A glutamate flanked by a phenylalanine and a leucine marks the site considered here, an acidic stretch of strand and loop on a DUF6406 domain-containing protein from Saprospira. The binder is a 125-residue nanobody with binding loops CDR1, CDR2 and CDR3. All structures and changes in binding described here come from computation, not measurement.

Target sequence: MTKEYIIEQGVPAPLGSATVSAATVNAEMAVLLYFQEEQEFELEVGDEFEIQGKKYQLKSLHPDGKSRKFPYLVLIEVGQE

Starting nanobody: DVQLVESGGGLVQPGGSLRLSCAASGRTSSIVFMGWFRQAPGKEREFVVAIRRSGRTYDAVSLEGRFTISRDNAKNTVYLQINSLRPEDTAVYYCASLRGVDLWLLGNVEGYDYWGQGTLVTVSS

Folding the sequences together gives this model.
């Protein structure tokens, strides 16, 4: 089973040894900040990117729900052989 | 192996409009962004606009929205519509492609993988 990573907007979270945060999460895209390298990624669902040698993909965007307190996004780790 | 070919440059009057084209061929499936840069005489090449495969666009704030990028998916072609042309818009306009999603590379010449040969736009009275 592929491990999923939930990143809430405005909440720094670990991604392996990296620290990331979702600066923007809306229905069309997200901006993911990678603090250690001061990188910003603009991601649409299906986009892939690499942090510290691991490849990730934006699986889904969750900009809002009536019961949710924060927008969030879901990443999966991909491309490992 | 992406080839980019610009066209549509020429001589125009101030206040006029011009549409540039950039046709992409080769391994175009790897392209995330296609963008336009320009280089005026004696200046560094500067970012103008870019567009993602999804159609989302990004423009340089200093250009006041006079530059509009669009794409034709059937032709693997992007277009640059330049309106209200001014003499300071005189430049060689370059099309470029970028494979990454890193926003810092989007406006940076060094981030783009492939370039066209450029098309000259001259705005004169």
């Amino acid at each position: 089973m592929t491990k999923e990573y939930i990143i809430e907007q405005g909440v720094p979270a670990p991604l392996g040894s990296a620290t990331v945060s979702a600066a923007t999460v809306n229905a069309e895209m997200a901006v993911l900040l990678y603090f250690q390298e001061e990188q910003e990624f603009e991601l649409e669902v299906g986009d892939e990117f690499e942090i510290q040698g691991k490849k990730y993909q934006l699986k889904s965007l969750h900009p809002d729900g009536k019961s949710r307190k924060f927008p969030y996004l879901v990443l999966i780790e991909v491309g490992q052989e | 192996d992406v080839q980019l070919v610009e066209s549509g440059g020429g001589l125009v009057q101030p206040g006029g409009s011009l549409r540039l084209s950039c046709a992409a061929s080769g391994r175009t499936s790897s392209i995330v962004f296609m963008g336009w840069f320009r280089q005026a005489p004696g200046k560094e090449r500067e970012f103008v606009v870019a567009i993602r495969r999804s159609g989302r666009t990004y423009d340089a704030v200093s250009l006041e929205g006079r530059f509009t990028i669009s794409r034709d998916n059937a032709k693997n072609t992007v277009y640059l519509q330049i309106n209200s042309l001014r003499p300071e818009d005189t430049a060689v306009y370059y099309c470029a492609s970028l494979r990454g999603v890193d926003l810092w590379l989007l406006g940076n010449v060094e981030g783009y993988d492939y370039w066209g040969q450029g098309t000259l736009v001259t705005v004169s009275s």

Numbering runs sequentially along each chain and follows no antibody scheme. Every swap is in the nanobody, and each variant is compared with the parent sequence, the best design up to that point. The starting design cannot be placed on the target with confidence.

## Variant 1: position 102

The swap is aspartate 102 to asparagine in CDR3, where the old residue has no assignable contacts. Predicted binding is unchanged. Removing this charge leaves the pose uncertain, and the parent sequence stays.

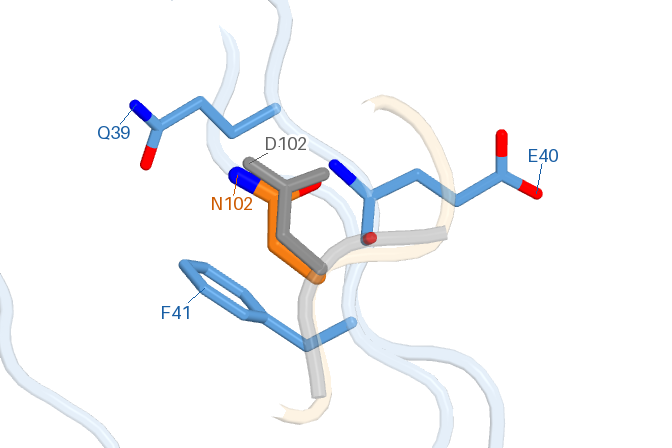
Aspartate 102 to asparagine near target Gln39, Glu40 and Phe41, with the old side chain gray, the new one orange and target residues blue. These views use one predicted model apiece and draw its polar contacts as dashes; the description keeps to bonds found in a majority of the models.

## Variant 2: position 54

Serine 54 to alanine removes a CDR2 hydroxyl whose partners, if any, are unknown. The variant underperforms in silico and is dropped. With neither design reliably placed, no contact explains the loss.

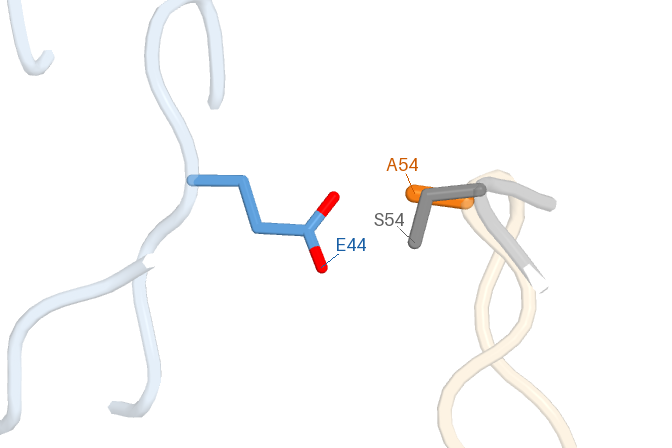
Serine 54 to alanine, with target Glu44.

## Variant 3: position 33

Phenylalanine 33 to tyrosine adds a hydroxyl to a CDR1 ring with no established contacts. Predicted binding is improved, and the swap is carried forward. A pose now emerges in which Tyr33 hydrogen-bonds to target Glu42. The hydroxyl gives the carboxylate a donor that phenylalanine lacks, which plausibly helps anchor the nanobody.

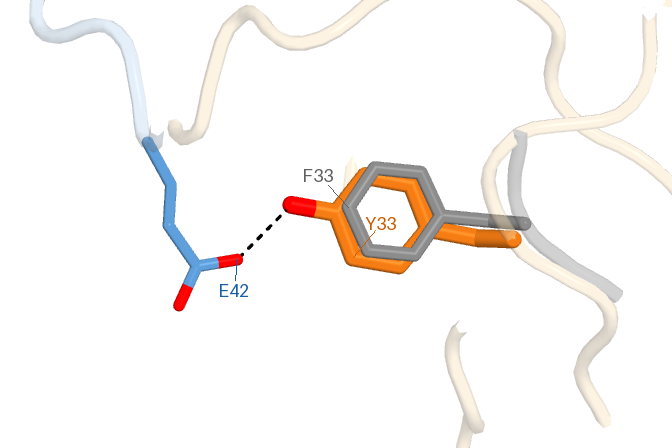
Phenylalanine 33 to tyrosine, with target Glu42.

## Variant 4: position 102

Aspartate 102 to asparagine is tested in the new parent sequence, where Asp102 hydrogen-bonds to target Gln39. The swap is predicted to be neutral and is not kept. Asn102 gives up that bond and rests against target Phe41, perhaps an even trade.

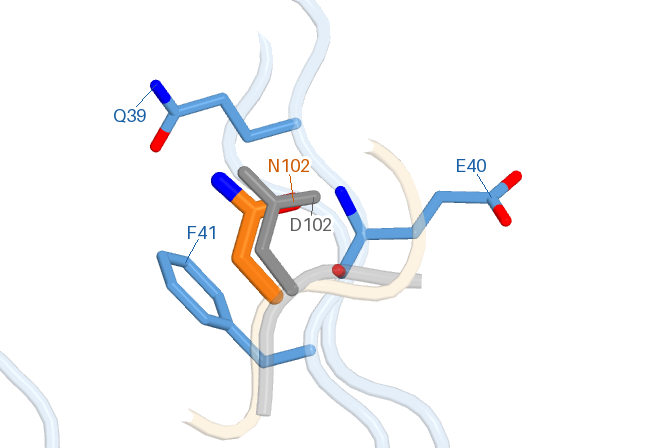
Aspartate 102 to asparagine, with target Gln39, Glu40 and Phe41.

## Variant 5: position 58

Tyrosine 58 to histidine replaces a CDR2 residue that both hydrogen-bonds to target Glu42 and presses against it. This variant outperforms in silico and becomes the parent sequence. His58 keeps the bond without the packing, while binder Asp102 gains contact with target Phe41. The smaller ring may serve the carboxylate with less crowding.

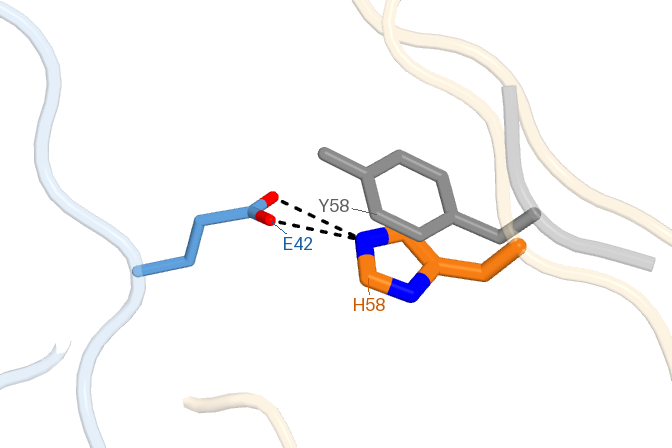
Tyrosine 58 to histidine, with target Glu42.

## Variant 6: position 54

Serine 54 to glycine removes a side chain now seen to hydrogen-bond to target Glu44. Predicted binding is sharply reduced, so serine stays. The variant has no dependable pose. Glycine may loosen CDR2, but alanine was also unfavorable, making the missing hydroxyl the likely common cause.

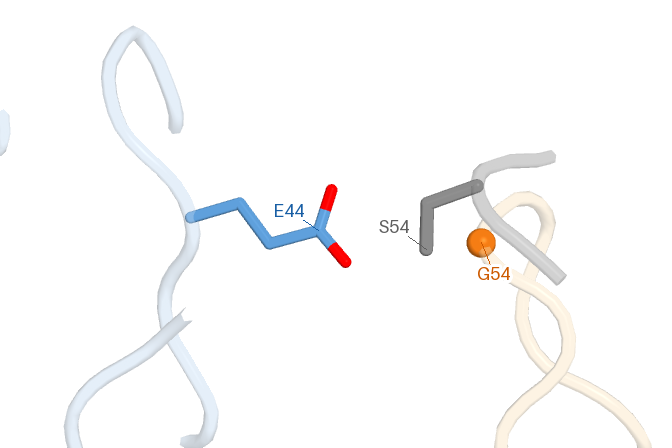
Serine 54 to glycine, with target Glu44.

## Variant 7: position 103

In CDR3, the swap is leucine 103 to tyrosine. Leu103 forms a main-chain hydrogen bond with target Glu40 and lies against Glu40 and Glu42. The change is predicted to be deleterious and is discarded. Tyr103 retains the Glu40 contacts but no longer touches Glu42, and binder Arg52 loses both its salt bridge to Glu42 and its bond to that residue's backbone. The bulkier ring probably disturbs the arrangement around this glutamate.

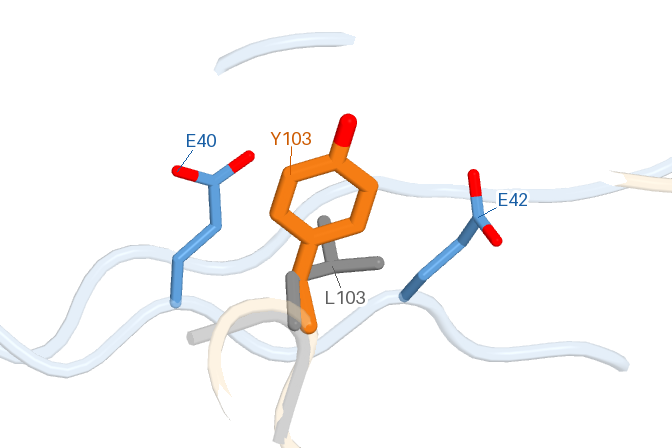
Leucine 103 to tyrosine, with target Glu40 and Glu42.

## Variant 8: position 52

Arginine 52 to serine shortens a CDR2 residue that forms salt bridges with target Glu42, Glu44 and Asp47, lies along Glu44 and hydrogen-bonds to the Glu42 backbone. The variant underperforms badly in silico and is rejected. It cannot be placed reliably, presumably because serine has neither the reach nor the charge to join these carboxylates.

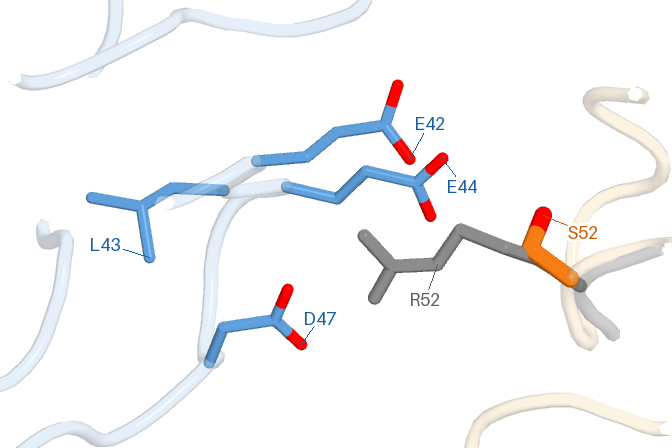
Arginine 52 to serine, overlaid on the parent pose, with target Glu42, Leu43, Glu44 and Asp47.

## Variant 9: position 52

Arginine 52 to tyrosine puts a large, neutral side chain in place of the same links to target Glu42, Glu44 and Asp47. Predicted binding is greatly reduced, and arginine stays. The pose again becomes uncertain. Bulk and a hydroxyl seem unable to replace a guanidinium group, which offers positive charge and donates hydrogen bonds in several directions.

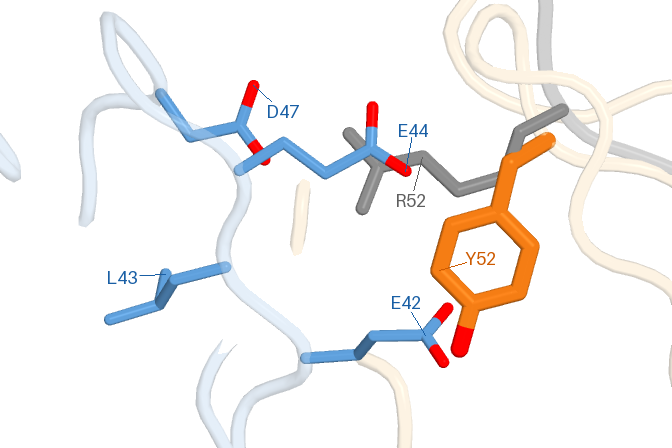
Arginine 52 to tyrosine, overlaid on the parent pose, with target Glu42, Leu43, Glu44 and Asp47.

## Variant 10: position 102

Aspartate 102 to asparagine returns, with Asp102 now both bonded to target Gln39 and touching Phe41. Predicted binding is unchanged, as is the parent sequence. Asn102 keeps only the Phe41 contact, suggesting that the Gln39 bond is dispensable.

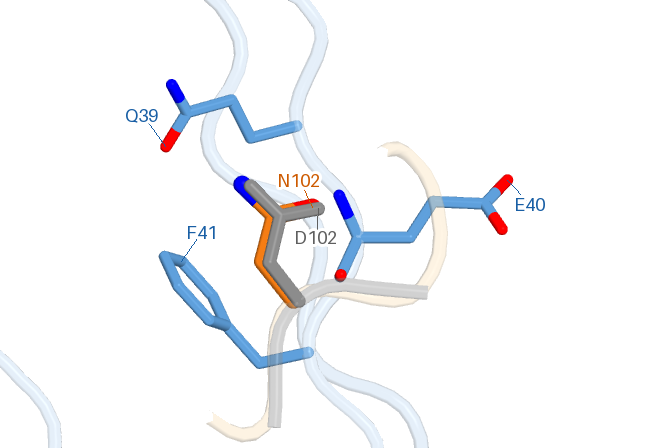
Aspartate 102 to asparagine, with target Gln39, Glu40 and Phe41.

## Variant 11: position 104

Tryptophan 104 to asparagine replaces a large CDR3 ring that only grazes target Glu40. The swap is predicted to be beneficial and is retained. Asn104 hydrogen-bonds to the backbone of target Glu38. A compact amide probably suits this polar stretch better than an indole that finds little to cover.

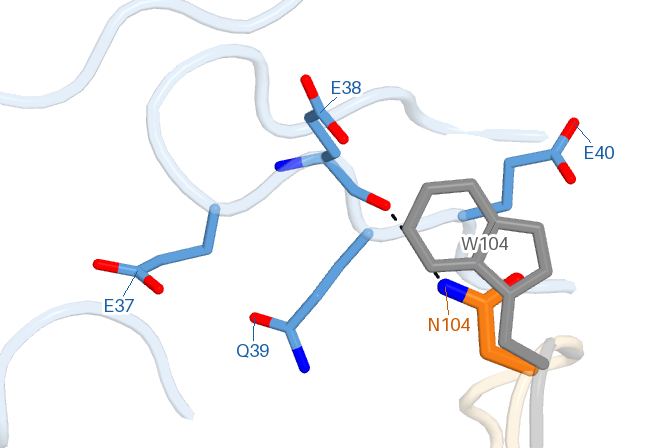
Tryptophan 104 to asparagine, with target Glu37, Glu38, Gln39 and Glu40.

## Variant 12: positions 33, 54, 101 and 104

This variant combines tyrosine 33 to aspartate, serine 54 to alanine, valine 101 to proline and asparagine 104 to isoleucine. Tyr33, Ser54 and Asn104 hydrogen-bond to target Glu42, Glu44 and the Glu38 backbone, respectively. Val101, in CDR3, sits against target Phe41, Leu43 and Asp47 and pairs its main chain with that of Glu42.

Predicted binding is severely reduced, and the set is discarded. No credible pose remains. Aspartate could repel Glu42, proline lacks a backbone NH for strand pairing, and alanine and isoleucine have no polar groups in their side chains, but the blame cannot be apportioned.

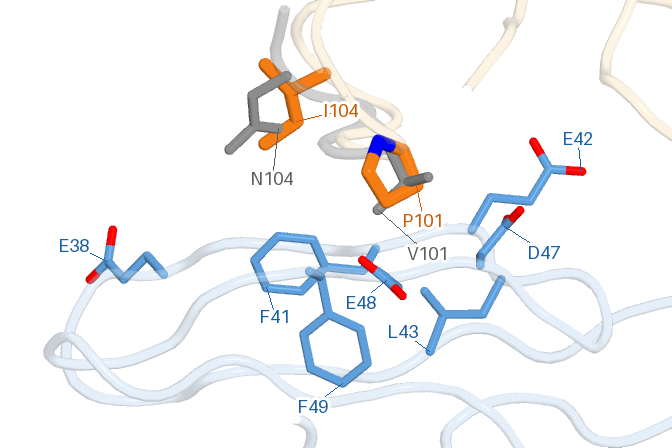
Valine 101 to proline and asparagine 104 to isoleucine, with target Glu38, Phe41, Glu42, Leu43 and Asp47 to Phe49.

## Variant 13: position 58

Histidine 58 to arginine puts a full positive charge where histidine hydrogen-bonds to target Glu42. The variant underperforms in silico and is not adopted. Arg58 forms a salt bridge with Glu42, and binder Asn104 gains a bond to the target Glu40 backbone, but binder Arg52 loses its own bridge to Glu42. The arginines may compete for the carboxylate, so added charge need not help even on an acidic surface.

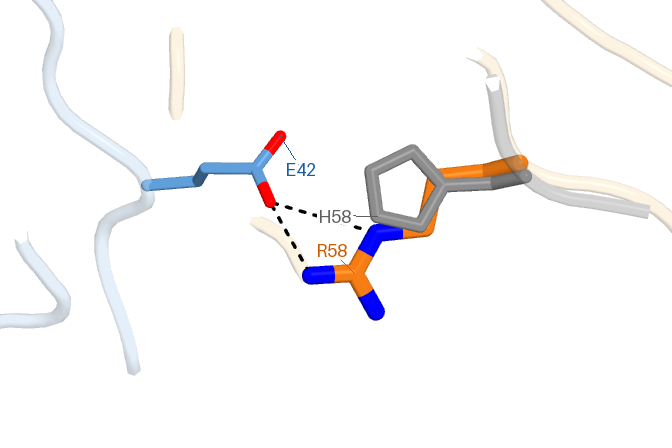
Histidine 58 to arginine, with target Glu42.

## Variant 14: position 58

Histidine 58 to tyrosine restores the starting residue in place of the histidine bonded to target Glu42. The reversion is predicted to be strongly deleterious, so His58 remains. Tyr58 again bonds to Glu42 and leans on it. The direction agrees with a preference for the smaller ring, although the contacts do not explain so large a loss.

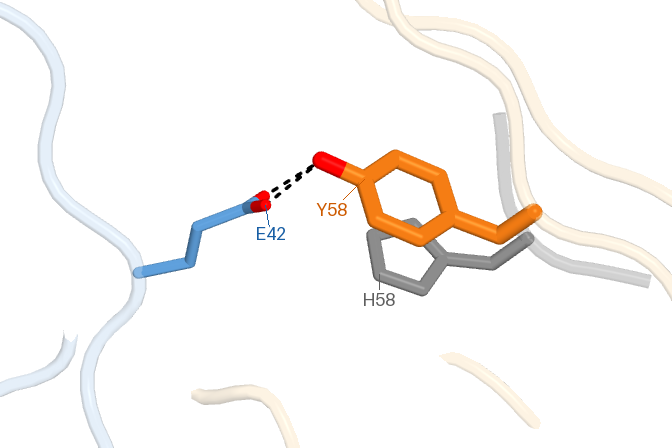
Histidine 58 to tyrosine, with target Glu42.

## Variant 15: positions 33, 54, 102 and 104

The swaps are tyrosine 33 to glutamine, serine 54 to arginine, aspartate 102 to glutamine and asparagine 104 to glutamate. In that order, the old residues hydrogen-bond to target Glu42, Glu44, Gln39 and the Glu38 backbone, and Asp102 also touches Phe41.

The combination falls far behind in silico and is dropped. None of those bonds survives: Gln33 has no lasting contact, Arg54 merely rests on Glu44, Gln102 touches Phe41, and Glu104 just brushes Glu40. Elsewhere in the binder, Arg52 loses its salt bridge to target Glu44, Arg56 its bridge to Glu28, and His58 its bond to Glu42. This broad erosion of polar contacts probably explains the result, though no single swap can be held responsible.

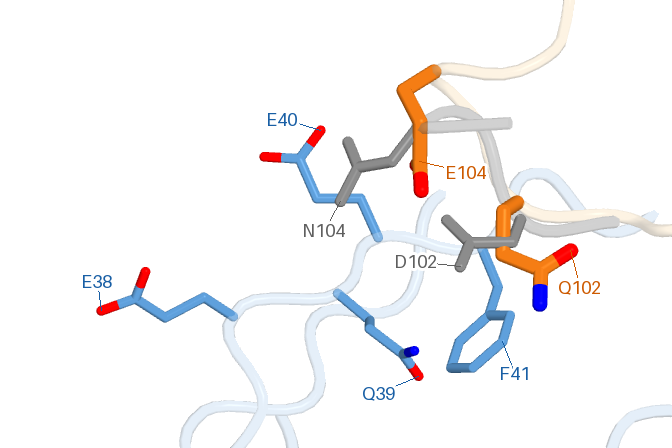
Aspartate 102 to glutamine and asparagine 104 to glutamate, with target Glu38, Gln39, Glu40 and Phe41.

## Variant 16: position 102

Aspartate 102 to glutamate lengthens the side chain that bonds to target Gln39 and touches Phe41. The swap is predicted to be neutral and is not carried forward. Glu102 keeps both contacts and also packs against Gln39, while binder Asn104 gains a bond to the target Glu40 backbone. Extra contacts evidently need not raise predicted affinity.

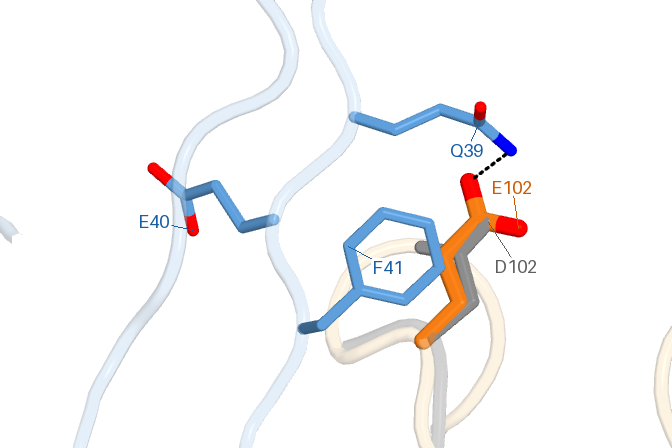
Aspartate 102 to glutamate, with target Gln39, Glu40 and Phe41.

## Variant 17: positions 31, 100, 102 and 113

Isoleucine 31 to threonine in CDR1 accompanies glycine 100 to serine, aspartate 102 to asparagine and aspartate 113 to asparagine in CDR3. Of the old residues, only Asp102 consistently meets the target, at Gln39 and Phe41.

Predicted binding is improved, and all four swaps enter the parent sequence. Asn102 keeps just the Phe41 contact, the other new residues stay off the target, and binder Asn104 gains a bond to the target Glu40 backbone. These contacts do not explain the gain. Shedding negative charge may ease repulsion from the acidic site, or the loops may be better shaped, but Asn102 alone was neutral in earlier backgrounds and no swap can be singled out.

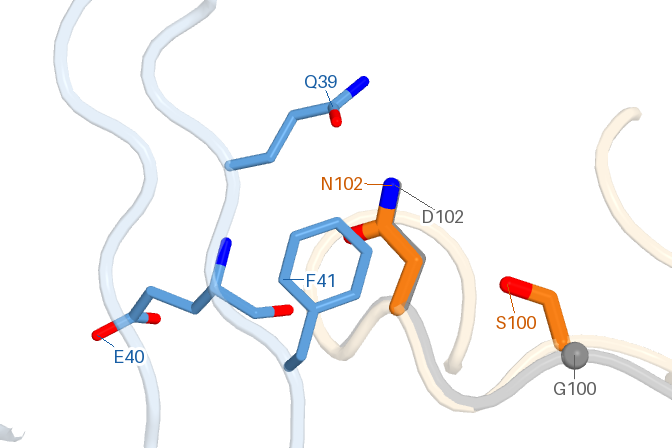
Aspartate 102 to asparagine and glycine 100 to serine, with target Gln39, Glu40 and Phe41.

## Variant 18: position 111

Glycine 111 to alanine adds a methyl group at a CDR3 position with no persistent target contact. Predicted binding is unchanged, and glycine stays. Ala111 is likewise clear of the target, which probably accounts for the tolerance.

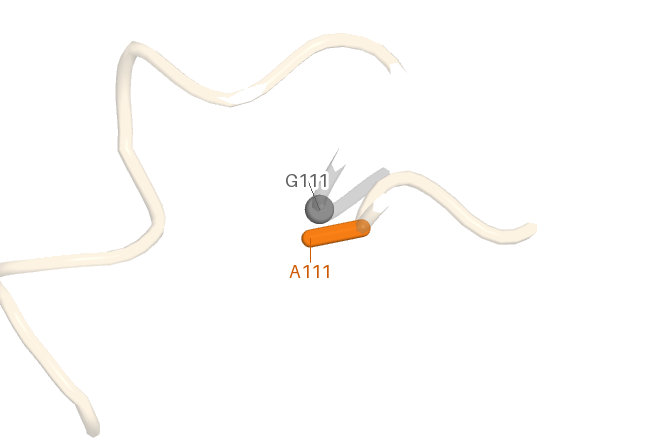
Glycine 111 to alanine, with no target residue near enough to be drawn.

## Variant 19: position 101

Valine 101 to leucine enlarges the residue that nestles against target Phe41, Leu43 and Asp47 while pairing with the Glu42 backbone. The variant underperforms in silico, so valine is kept. Leu101 preserves the main-chain bond and the Asp47 contact but loses Phe41 and Leu43. Valine's short, beta-branched shape, which also favors strand geometry, appears to fit this hydrophobic patch better.

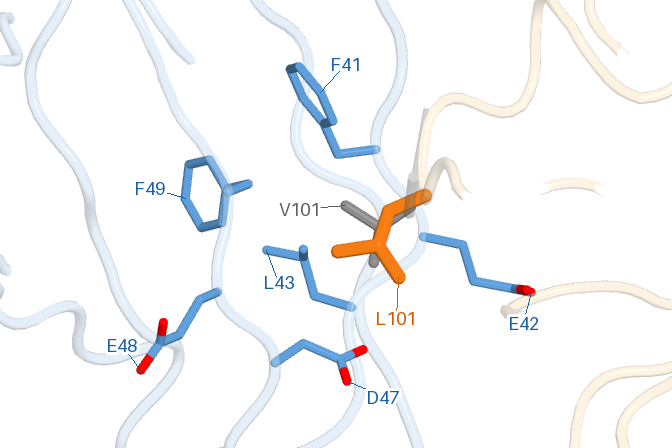
Valine 101 to leucine, with target Phe41, Glu42, Leu43, Asp47, Glu48 and Phe49.

## The resulting design

The best design overall is variant 17, which carries Thr31, Tyr33, His58, Ser100, Asn102, Asn104 and Asn113. Its predicted binding is greatly improved over the start, and its interface is modelled with confidence.

Final nanobody: DVQLVESGGGLVQPGGSLRLSCAASGRTSSTVYMGWFRQAPGKEREFVVAIRRSGRTHDAVSLEGRFTISRDNAKNTVYLQINSLRPEDTAVYYCASLRSVNLNLLGNVEGYNYWGQGTLVTVSS

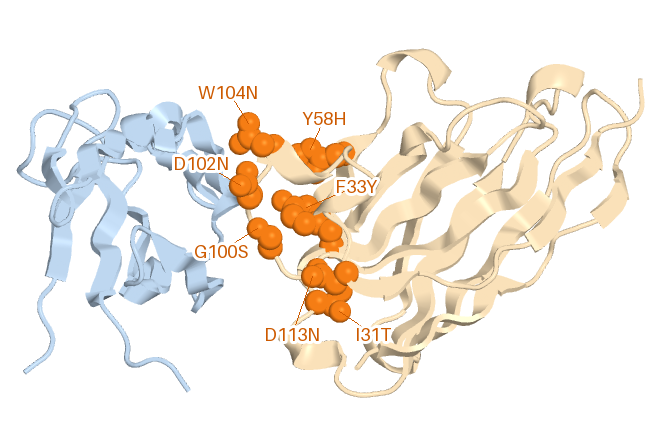
The final complex, with the target pale blue, the nanobody pale orange and side chains that differ from the start as orange spheres.

The predictions favor a binder that surrounds target Glu42 with hydrogen-bond donors: tyrosine at 33, histidine at 58 and arginine at 52, which also bridges to Glu44 and Asp47. Binder Ser54 supplies a small hydroxyl for Glu44. Binder Arg56 forms salt bridges with target Glu28 and Glu44 and rests on Met29, though it was never varied.

In CDR3, they favor main-chain pairing with the target strand, with valine at 101 against Phe41 and Leu43, and leucine at 103 across Glu40 and Glu42. Position 104 prefers a small amide to tryptophan and ends up bonded to the Glu40 backbone, while 102 accepts aspartate, asparagine or glutamate beside Phe41.

The changes to avoid, by these predictions, are removing the charge at 52 or the hydroxyl at 54, placing arginine or tyrosine at 58, and enlarging the side chains at 101 or 103.